Engineer: What surface of the target does this nanobody cover?

Analyst: A patch of Campylobacter [ribosomal protein bS18]-alanine N-acetyltransferase that mixes aromatic and acidic side chains and includes the end of the chain.

Engineer: The target sequence is: MLNLQQANLSDISELCELENSVFDEFNFPLSKANFRYHIQKNYLIKAVYDEQIWGYILVLIKFKVPRIYSLAVSNKARGKGVGKALIQKVCDDFVRLRLEVRADNQNAISLYEKFGFKTQKIIKNYYPDSCDALEMTKAQDAF

The starting nanobody is: DVQLVESGGGLVQPGGSLRLSCAASESIFRLSVMAWYRQGPGEQRELVAVIYITGTAKYADSVKGRFTISRDNAKNMVYLLMSNLRPEDTAVYYCNRLNGTPWGQGTQVTVSS

The two are predicted to dock like this:
Amino acid sequence: MLNLQQANLSDISELCELENSVFDEFNFPLSKANFRYHIQKNYLIKAVYDEQIWGYILVLIKFKVPRIYSLAVSNKARGKGVGKALIQKVCDDFVRLRLEVRADNQNAISLYEKFGFKTQKIIKNYYPDSCDALEMTKAQDAF
Amino acid sequence: DVQLVESGGGLVQPGGSLRLSCAASESIFRLSVMAWYRQGPGEQRELVAVIYITGTAKYADSVKGRFTISRDNAKNMVYLLMSNLRPEDTAVYYCNRLNGTPWGQGTQVTVSS
């Protein structure tokens, strides 16, 4: 059974292993120090299956509109709905959200659109390889 | 192990005010959307107010303008300030994380005409 839990400090090494397996240098993978900071000061949820971390989502909550900063899903968890579960959890927990996504990542764009995110603007040359970003936003509430 | 403790209920006249308090364990409170629910006699428990992690509050239409939810993250406390109370507000009031279980014992609010 997939279980969504708040990350804790004992998870840092496993989170870093996942991070480095999913992201290359052009995506600025989070360090152990970054995970320690975000576990303590931001919103970091892990997806756990069979006592293993299969994914995580990080939301920066110190902005006026909380920002989905990172979403990682293990390759072994592909097709098991981990990414959708993490996004749904975040959508349930925040009235407003924003994110930046690579303009060439149609799969991620389509997924966010299915959750009701809408493109607000294009940010030219946002990524280190000069790829543009789409800024997307969503709003909802419990009522 | 008791993880949610509601307090501050009581008997009040119509038009009166009460302030409910909820002490939550850190494991429930940390990074959680917190809510107040109520259950009137013979009724299902209903969502009354919600306070999101960032401090944004939302309310059921029946209590808008009369109730105020707030949170104190340093103390792991959630509050519900109820003003201009009506007999229809008579219920046991519960706090929890949004869509959470299990429940505390709640606190009785009785508005007597």

Analyst: All structures and outcomes here are predictions, with no measurements behind them. Numbering is sequential along each chain, not an antibody scheme.

Engineer: Binder Ser32, in CDR1, has no stable target contact. Does Ser32Thr increase binding, decrease it or leave it unchanged?

Analyst: Predicted binding increases, making this the current lead. Thr32 has no stable contact either. Binder Leu47 gains target Ala142, while binder Lys58 loses its salt bridge to target Asp141, so the benefit may be indirect.

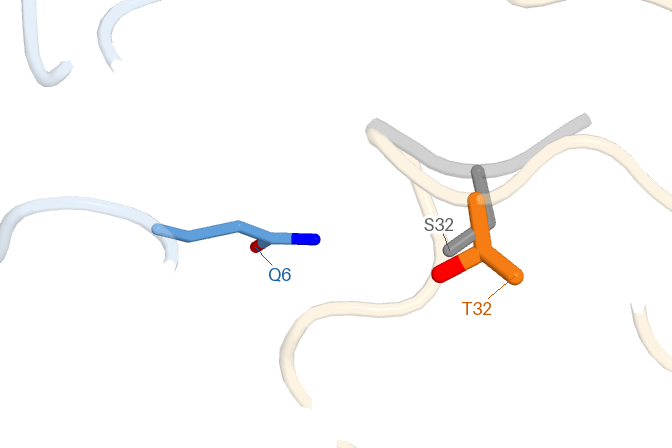
Ser32Thr near target Gln6, with the old side chain gray, the new one orange and the target blue. Dashes in these pictures mark polar contacts in a single prediction; the text counts only contacts that most of the models share.

Engineer: Binder Arg30 hydrogen-bonds to the target backbone at Ile39, Gln40 and Asn42. Binder Tyr52 lies against target Asp93, Phe94, Val95 and Asp141 and bonds to Ala142's backbone. Binder Ile53 meets target Tyr43, Asp93 and Phe94, and binder Leu98 meets target Ala142. Do Arg30Glu, Tyr52Leu, Ile53Val and Leu98Val disrupt association?

Analyst: Yes, predicted association is severely disrupted, with no reliable pose. Reversing a charge and shrinking three contacting side chains could each contribute.

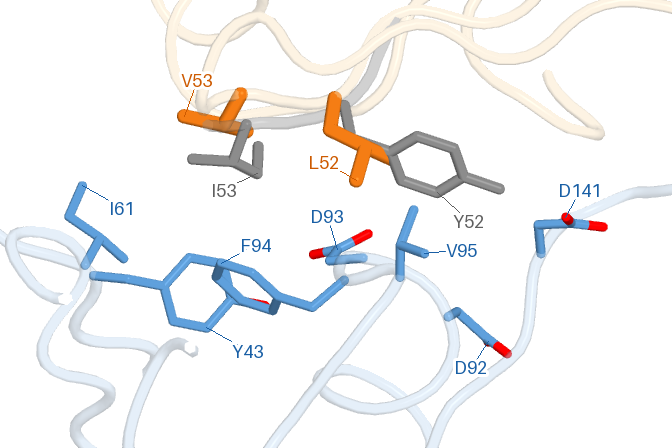
Tyr52Leu and Ile53Val, overlaid on the earlier pose, near target Tyr43, Asp93 and Phe94.

Engineer: Binder Ile28 grazes target Gln6, and binder Lys58 rests against target Val95, Asp141 and Phe143. Would Ile28Val and Lys58Gln, with Tyr52Leu, disrupt binding?

Analyst: Yes, modelled binding falls sharply, and no dependable complex emerges. Losing the broadly contacting aromatic ring is a plausible cause, though it isn't isolated.

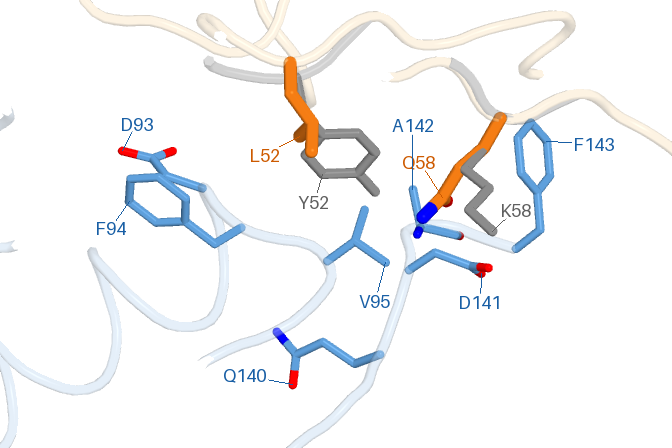
Tyr52Leu and Lys58Gln, overlaid on the earlier pose, near target Val95, Asp141 and Phe143.

Engineer: With Ile28His, Tyr52Arg, Lys58Trp and Leu98Arg at those same contact sites, would the binder hold more firmly?

Analyst: No, it is predicted to hold far less firmly, and its placement is uncertain. Arginine might seem suited to the nearby aspartates, but probably replaces tyrosine's packing poorly.

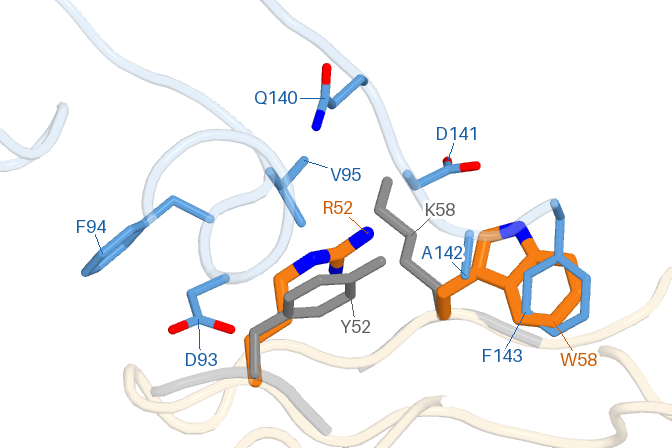
Tyr52Arg and Lys58Trp, overlaid on the earlier pose, near target Asp93, Phe94 and Asp141.

Engineer: Binder Val50, Thr54 and Thr56 touch target Phe143, Phe94 and Val95, respectively. Might Val50Met, Thr54Ser and Thr56Ser, with Lys58Gln, bind more poorly?

Analyst: Yes, much poorer binding is expected, with no trustworthy pose. Each serine gives up a methyl group beside a hydrophobic target residue, and methionine may be too long.

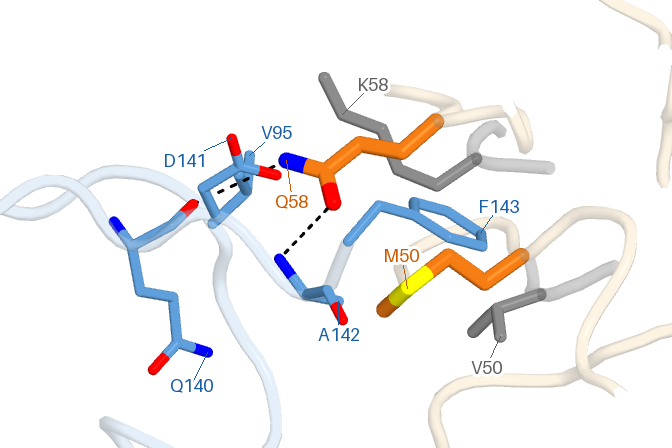
Lys58Gln and Val50Met near target Val95, Asp141 and Phe143.

Engineer: Binder Thr32 has no steady partner, Val33 meets target Asp93, and binder Tyr59 brushes target Phe143. Do Thr32Ile, Val33Thr and Tyr59Asn weaken or strengthen the grip?

Analyst: They greatly weaken the predicted grip. With no settled pose, contacts cannot show which mutation is responsible.

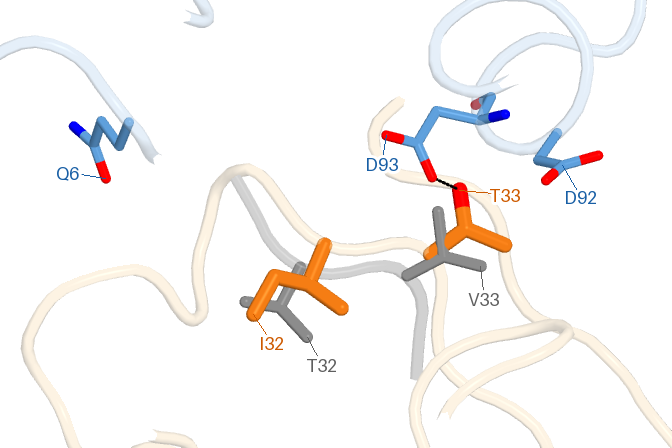
Val33Thr and Thr32Ile near target Gln6, Asp92 and Asp93.

Engineer: Ile28Gln, Val50Trp, Tyr52Val and Ile53Asn change residues facing target Gln6, Phe143 and the Phe94 patch. How would you classify their effect?

Analyst: As a large decrease in computed binding, without a credible pose. Valine and asparagine probably cover the patch poorly, while tryptophan may crowd target Phe143.

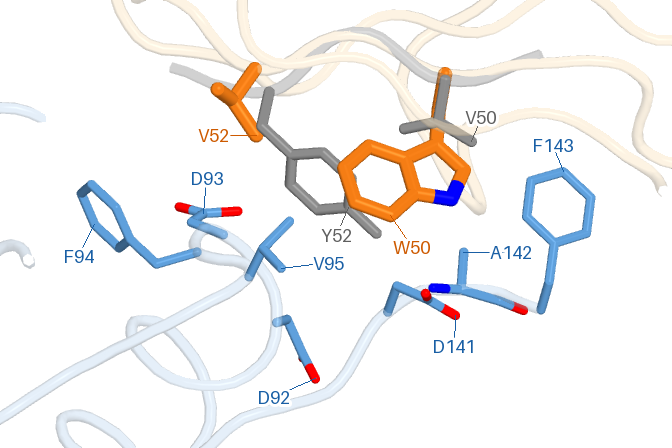
Tyr52Val and Val50Trp, overlaid on the earlier pose, near target Phe94, Val95 and Phe143.

Engineer: Do Val33Thr, Thr54Ser and Thr56Gly, at residues touching target Asp93, Phe94 and Val95, disrupt association?

Analyst: Yes, predicted association suffers badly, and no clear arrangement emerges. All three remove nonpolar surface, which may loosen packing along that stretch.

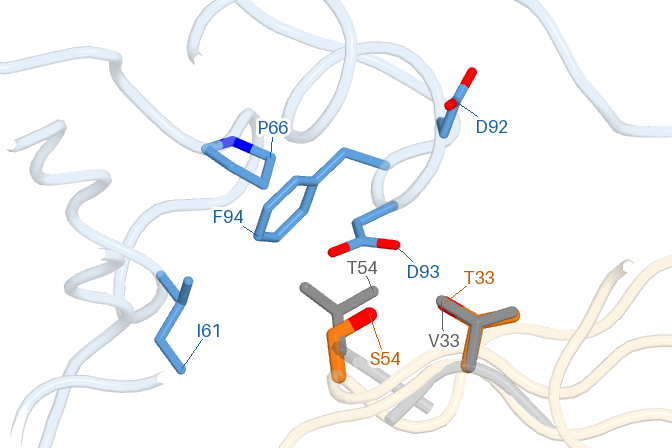
Val33Thr and Thr54Ser, overlaid on the earlier pose, near target Pro66, Asp93 and Phe94.

Engineer: Binder Ile28 still skims target Gln6, with binder Tyr52 and Lys58 sharing target Val95 and Asp141. Would Ile28Thr, Tyr52Trp and Lys58Gln disrupt binding?

Analyst: No, they enhance predicted binding, and all three join Thr32 in the current lead. Thr28 settles against target Gln6. Binder Trp52 spans target Asp93, Phe94, Val95, Gln140 and Ala142, and binder Gln58 hydrogen-bonds to the backbone of the last two. Binder Val50 gains target Ala142 as binder Leu98 loses it, and binder Thr54 gains target Pro66. The larger ring and new bonds plausibly help together, since Lys58Gln also appears in two much poorer mutants.

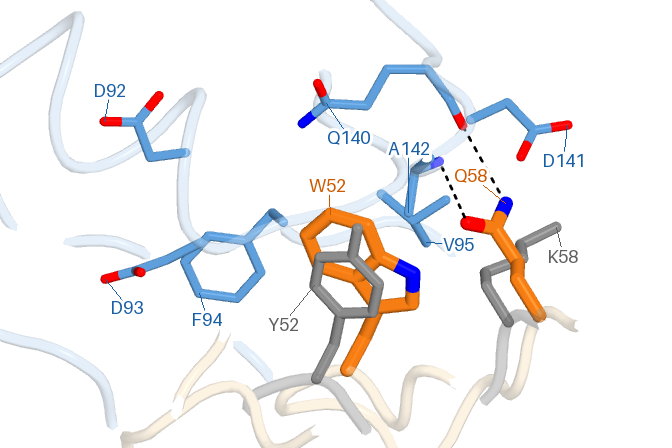
Tyr52Trp and Lys58Gln near target Phe94, Val95, Gln140 and Ala142.

Engineer: Binder Leu31 sits against target Gln6 and Tyr43. Binder Ile53 shares that tyrosine, and Tyr59 grazes target Phe143. Would Leu31Phe, Ile53Met and Tyr59Ile give a firmer hold?

Analyst: No, the modelled hold is far weaker and the pose unresolved. All three replacements are hydrophobic, so shape probably matters as well as greasiness.

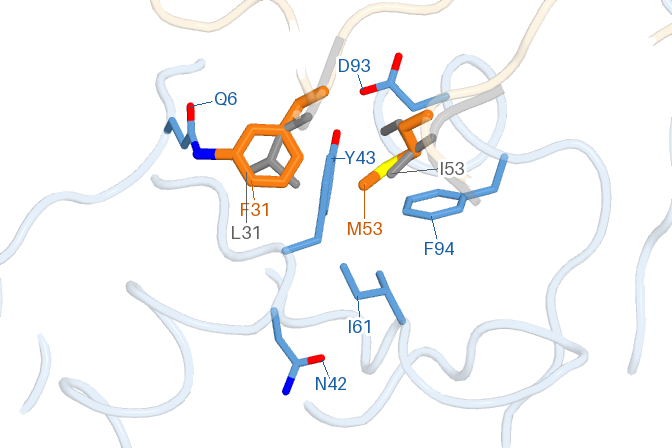
Leu31Phe and Ile53Met near target Gln6, Tyr43 and Phe94.

Engineer: Binder Arg30 still bonds to the target backbone at Ile39, Gln40 and Asn42. Might Arg30Asn alone bind more poorly?

Analyst: Yes, poorer binding is expected. Asn30 only brushes target Gln6, and binder Thr54 loses target Pro66. Asparagine can donate hydrogen bonds, but seems too short to reach the carbonyls that arginine does.

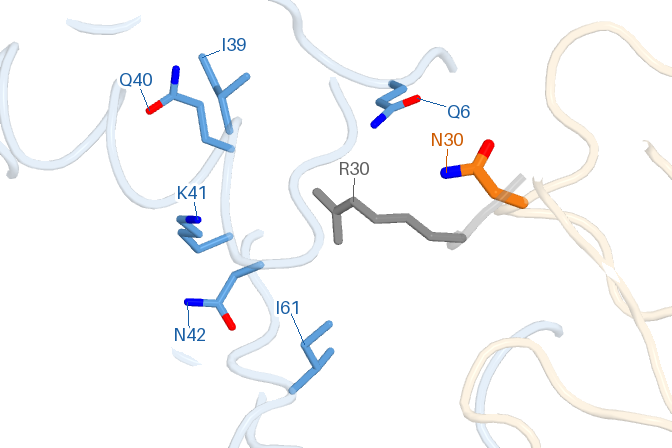
Arg30Asn near target Gln6, Ile39, Gln40 and Asn42.

Engineer: Binder Thr28 and Thr56 touch target Gln6 and Val95, respectively. Do Thr28Leu and Thr56Asp, with Arg30Thr, weaken or strengthen the grip?

Analyst: They weaken the computed grip. Leu28 and Asp56 keep those partners, and Asp56 adds a salt bridge to target Arg96. But binder Thr30 has no lasting contact, and binder Ile53 and Thr54 lose target Asp93 and Pro66, respectively. The bridge apparently cannot repay those losses.

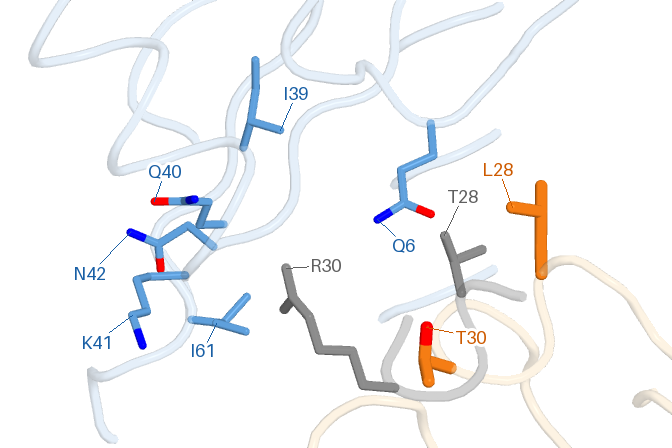
Arg30Thr and Thr28Leu near target Gln6, Ile39 and Asn42.

Engineer: Thr28Ser, Leu31Thr and Val33Thr alter residues resting on target Gln6, Tyr43 and Asp93. Is binding increased, decreased or unchanged?

Analyst: Decreased, in the prediction. Hydrogen bonds form from binder Ser28 to target Gln6, binder Thr31 to target Gln6 and Lys89, binder Thr33 to target Asp93, and binder Asn99 to target Asp92. Yet binder Arg30 loses its bonds to the target backbone. The loop may shift, and new polar contacts must also pay for displacing water.

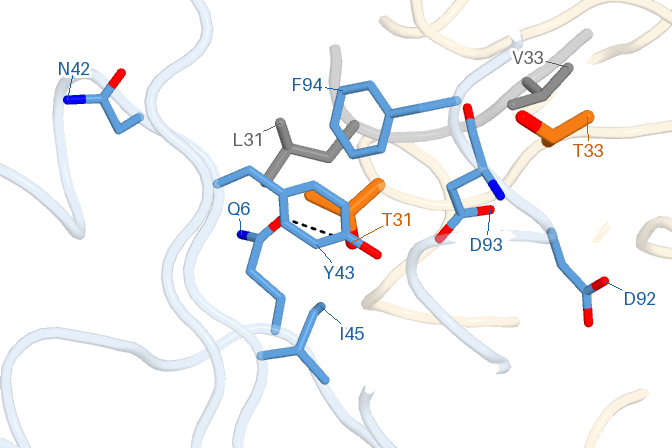
Leu31Thr and Val33Thr near target Gln6, Tyr43 and Asp93.

Engineer: Binder Val33, Trp52 and Ile53 gather around target Asp93, while binder Gln58 bonds to the target's tail. Do Val33Phe, Trp52Ile, Ile53Val and Gln58Asn disrupt association?

Analyst: Yes, modelled association drops steeply, leaving no reliable pose. That fits the other mutants lacking an aromatic residue 52, though the shorter amide or bulky phenylalanine could also hurt.

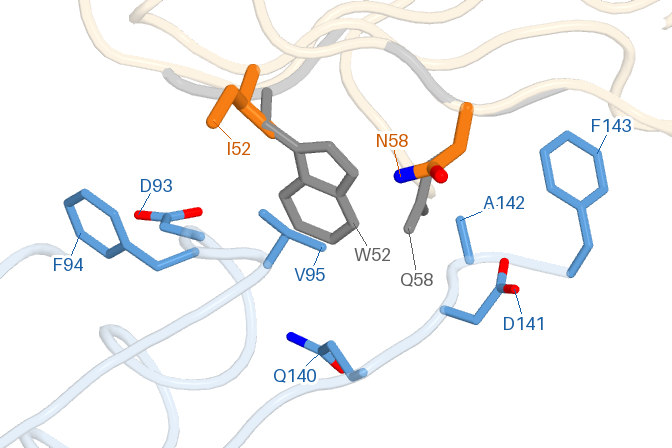
Trp52Ile and Gln58Asn, overlaid on the earlier pose, near target Phe94, Gln140 and Ala142.

Engineer: Arg30Ile and Gln58His replace residues bonded to the target backbone, and Ile53Asn replaces one against target Tyr43 and Phe94. Would they disrupt binding?

Analyst: Yes, predicted binding is heavily disrupted, and the placement is doubtful. Disturbing both polar anchors and the hydrophobic centre is probably too much.

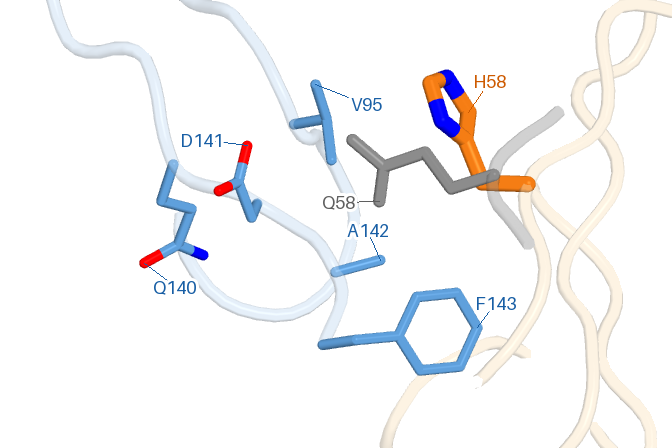
Gln58His near target Gln140, Asp141, Ala142 and Phe143.

Engineer: Would Arg30Asn, Leu31Trp, Thr32Tyr and Tyr59Met hold more firmly? In order, the old residues bond to the target backbone, meet target Gln6 and Tyr43, lack a steady partner, and skim target Phe143.

Analyst: No, a looser hold is predicted. Binder Trp31 keeps both partners and hydrogen-bonds to target Gln6, but binder Asn30 and Tyr32 make no stable contact, and Met59 hardly any. Binder Thr28 and Thr54 lose target Gln6 and Pro66. Arg30Asn hurts on its own, so it could explain this.

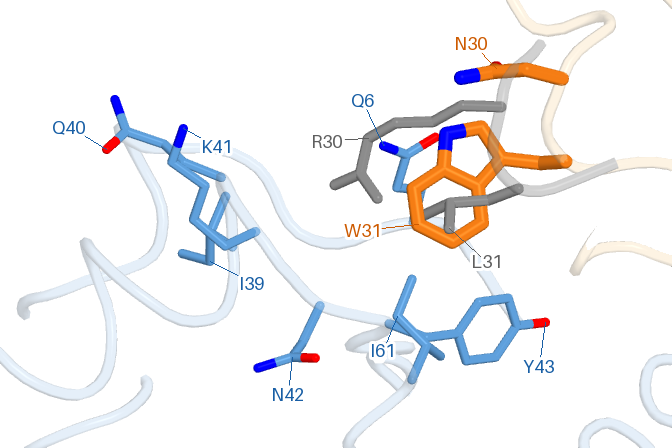
Leu31Trp and Arg30Asn near target Gln6, Asn42 and Tyr43.

Engineer: Binder Thr32 still lacks a steady partner. Might Thr32Ile alone bind more poorly?

Analyst: No, similar binding is expected, and the current lead stays. Ile32 only grazes target Gln6, probably too lightly to matter.

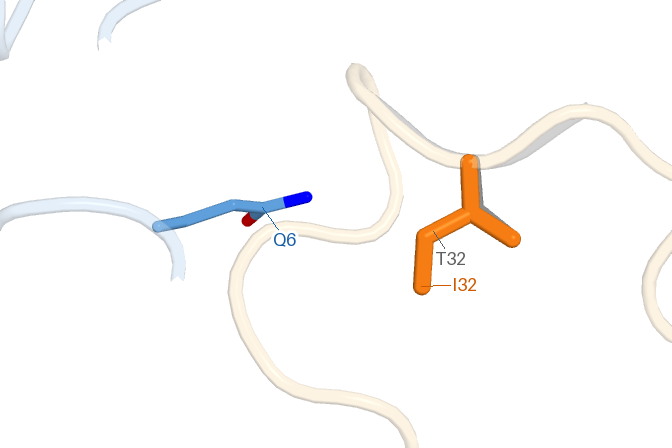
Thr32Ile near target Gln6.

Engineer: Binder Thr54 lies against target Pro66 and Phe94, while binder Thr32, Ala57 and Leu98 have no stable contacts. Do Thr32Ile, Thr54Val, Ala57Pro and Leu98Lys weaken or strengthen the grip?

Analyst: They strengthen the predicted grip, and all enter the current lead. Val54 keeps both partners, trading a hydroxyl for a methyl that may suit them better. Pro57 has no steady contact but could stiffen CDR2. Binder Lys98 brushes target Asp92 and Ala142, binder Ile32 skims target Gln6, and binder Thr56 loses target Val95. No single mutation can take the credit.

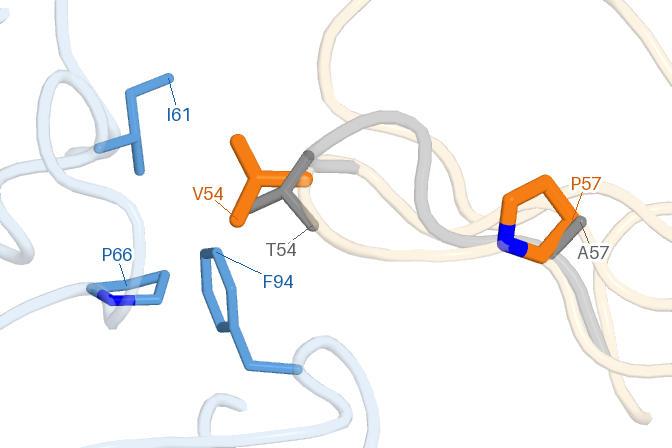
Thr54Val and Ala57Pro near target Ile61, Pro66 and Phe94.

Engineer: Which design is best overall?

Analyst: That one, with a confidently modelled interface and far better predicted binding than the start. It carries Ile28Thr, Ser32Ile, Tyr52Trp, Thr54Val, Ala57Pro, Lys58Gln and Leu98Lys: DVQLVESGGGLVQPGGSLRLSCAASESTFRLIVMAWYRQGPGEQRELVAVIWIVGTPQYADSVKGRFTISRDNAKNMVYLLMSNLRPEDTAVYYCNRKNGTPWGQGTQVTVSS

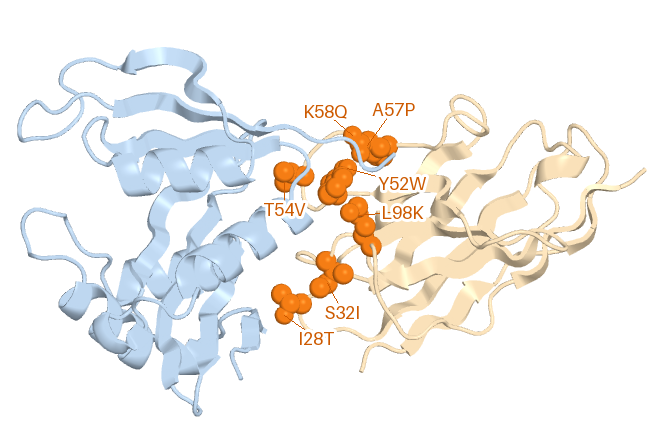
The final complex, with the target pale blue, the binder pale orange and side chains that differ from the start as orange spheres.

Engineer: What does this target want from a binder?

Analyst: The predictions favor a large aromatic at binder position 52, over target Asp93 to Val95, beside branched hydrophobic residues at binder 53 and 54. Binder Leu31 and Val33 extend the packing to target Tyr43 and Asp93, while binder Leu47, Val50 and Ala60 cover target Phe143. Two polar anchors reach the target backbone: binder Arg30, best supported because it is changed alone, and binder Gln58, favored alongside Trp52.

They disfavor shortening Arg30 and, on evidence from combined mutations, removing the ring at 52, replacing Ile53 or Val33, or shrinking 54 and 56. Extra hydrogen bonds or a salt bridge do not improve predicted binding in mutants that lose the arginine's anchoring bonds.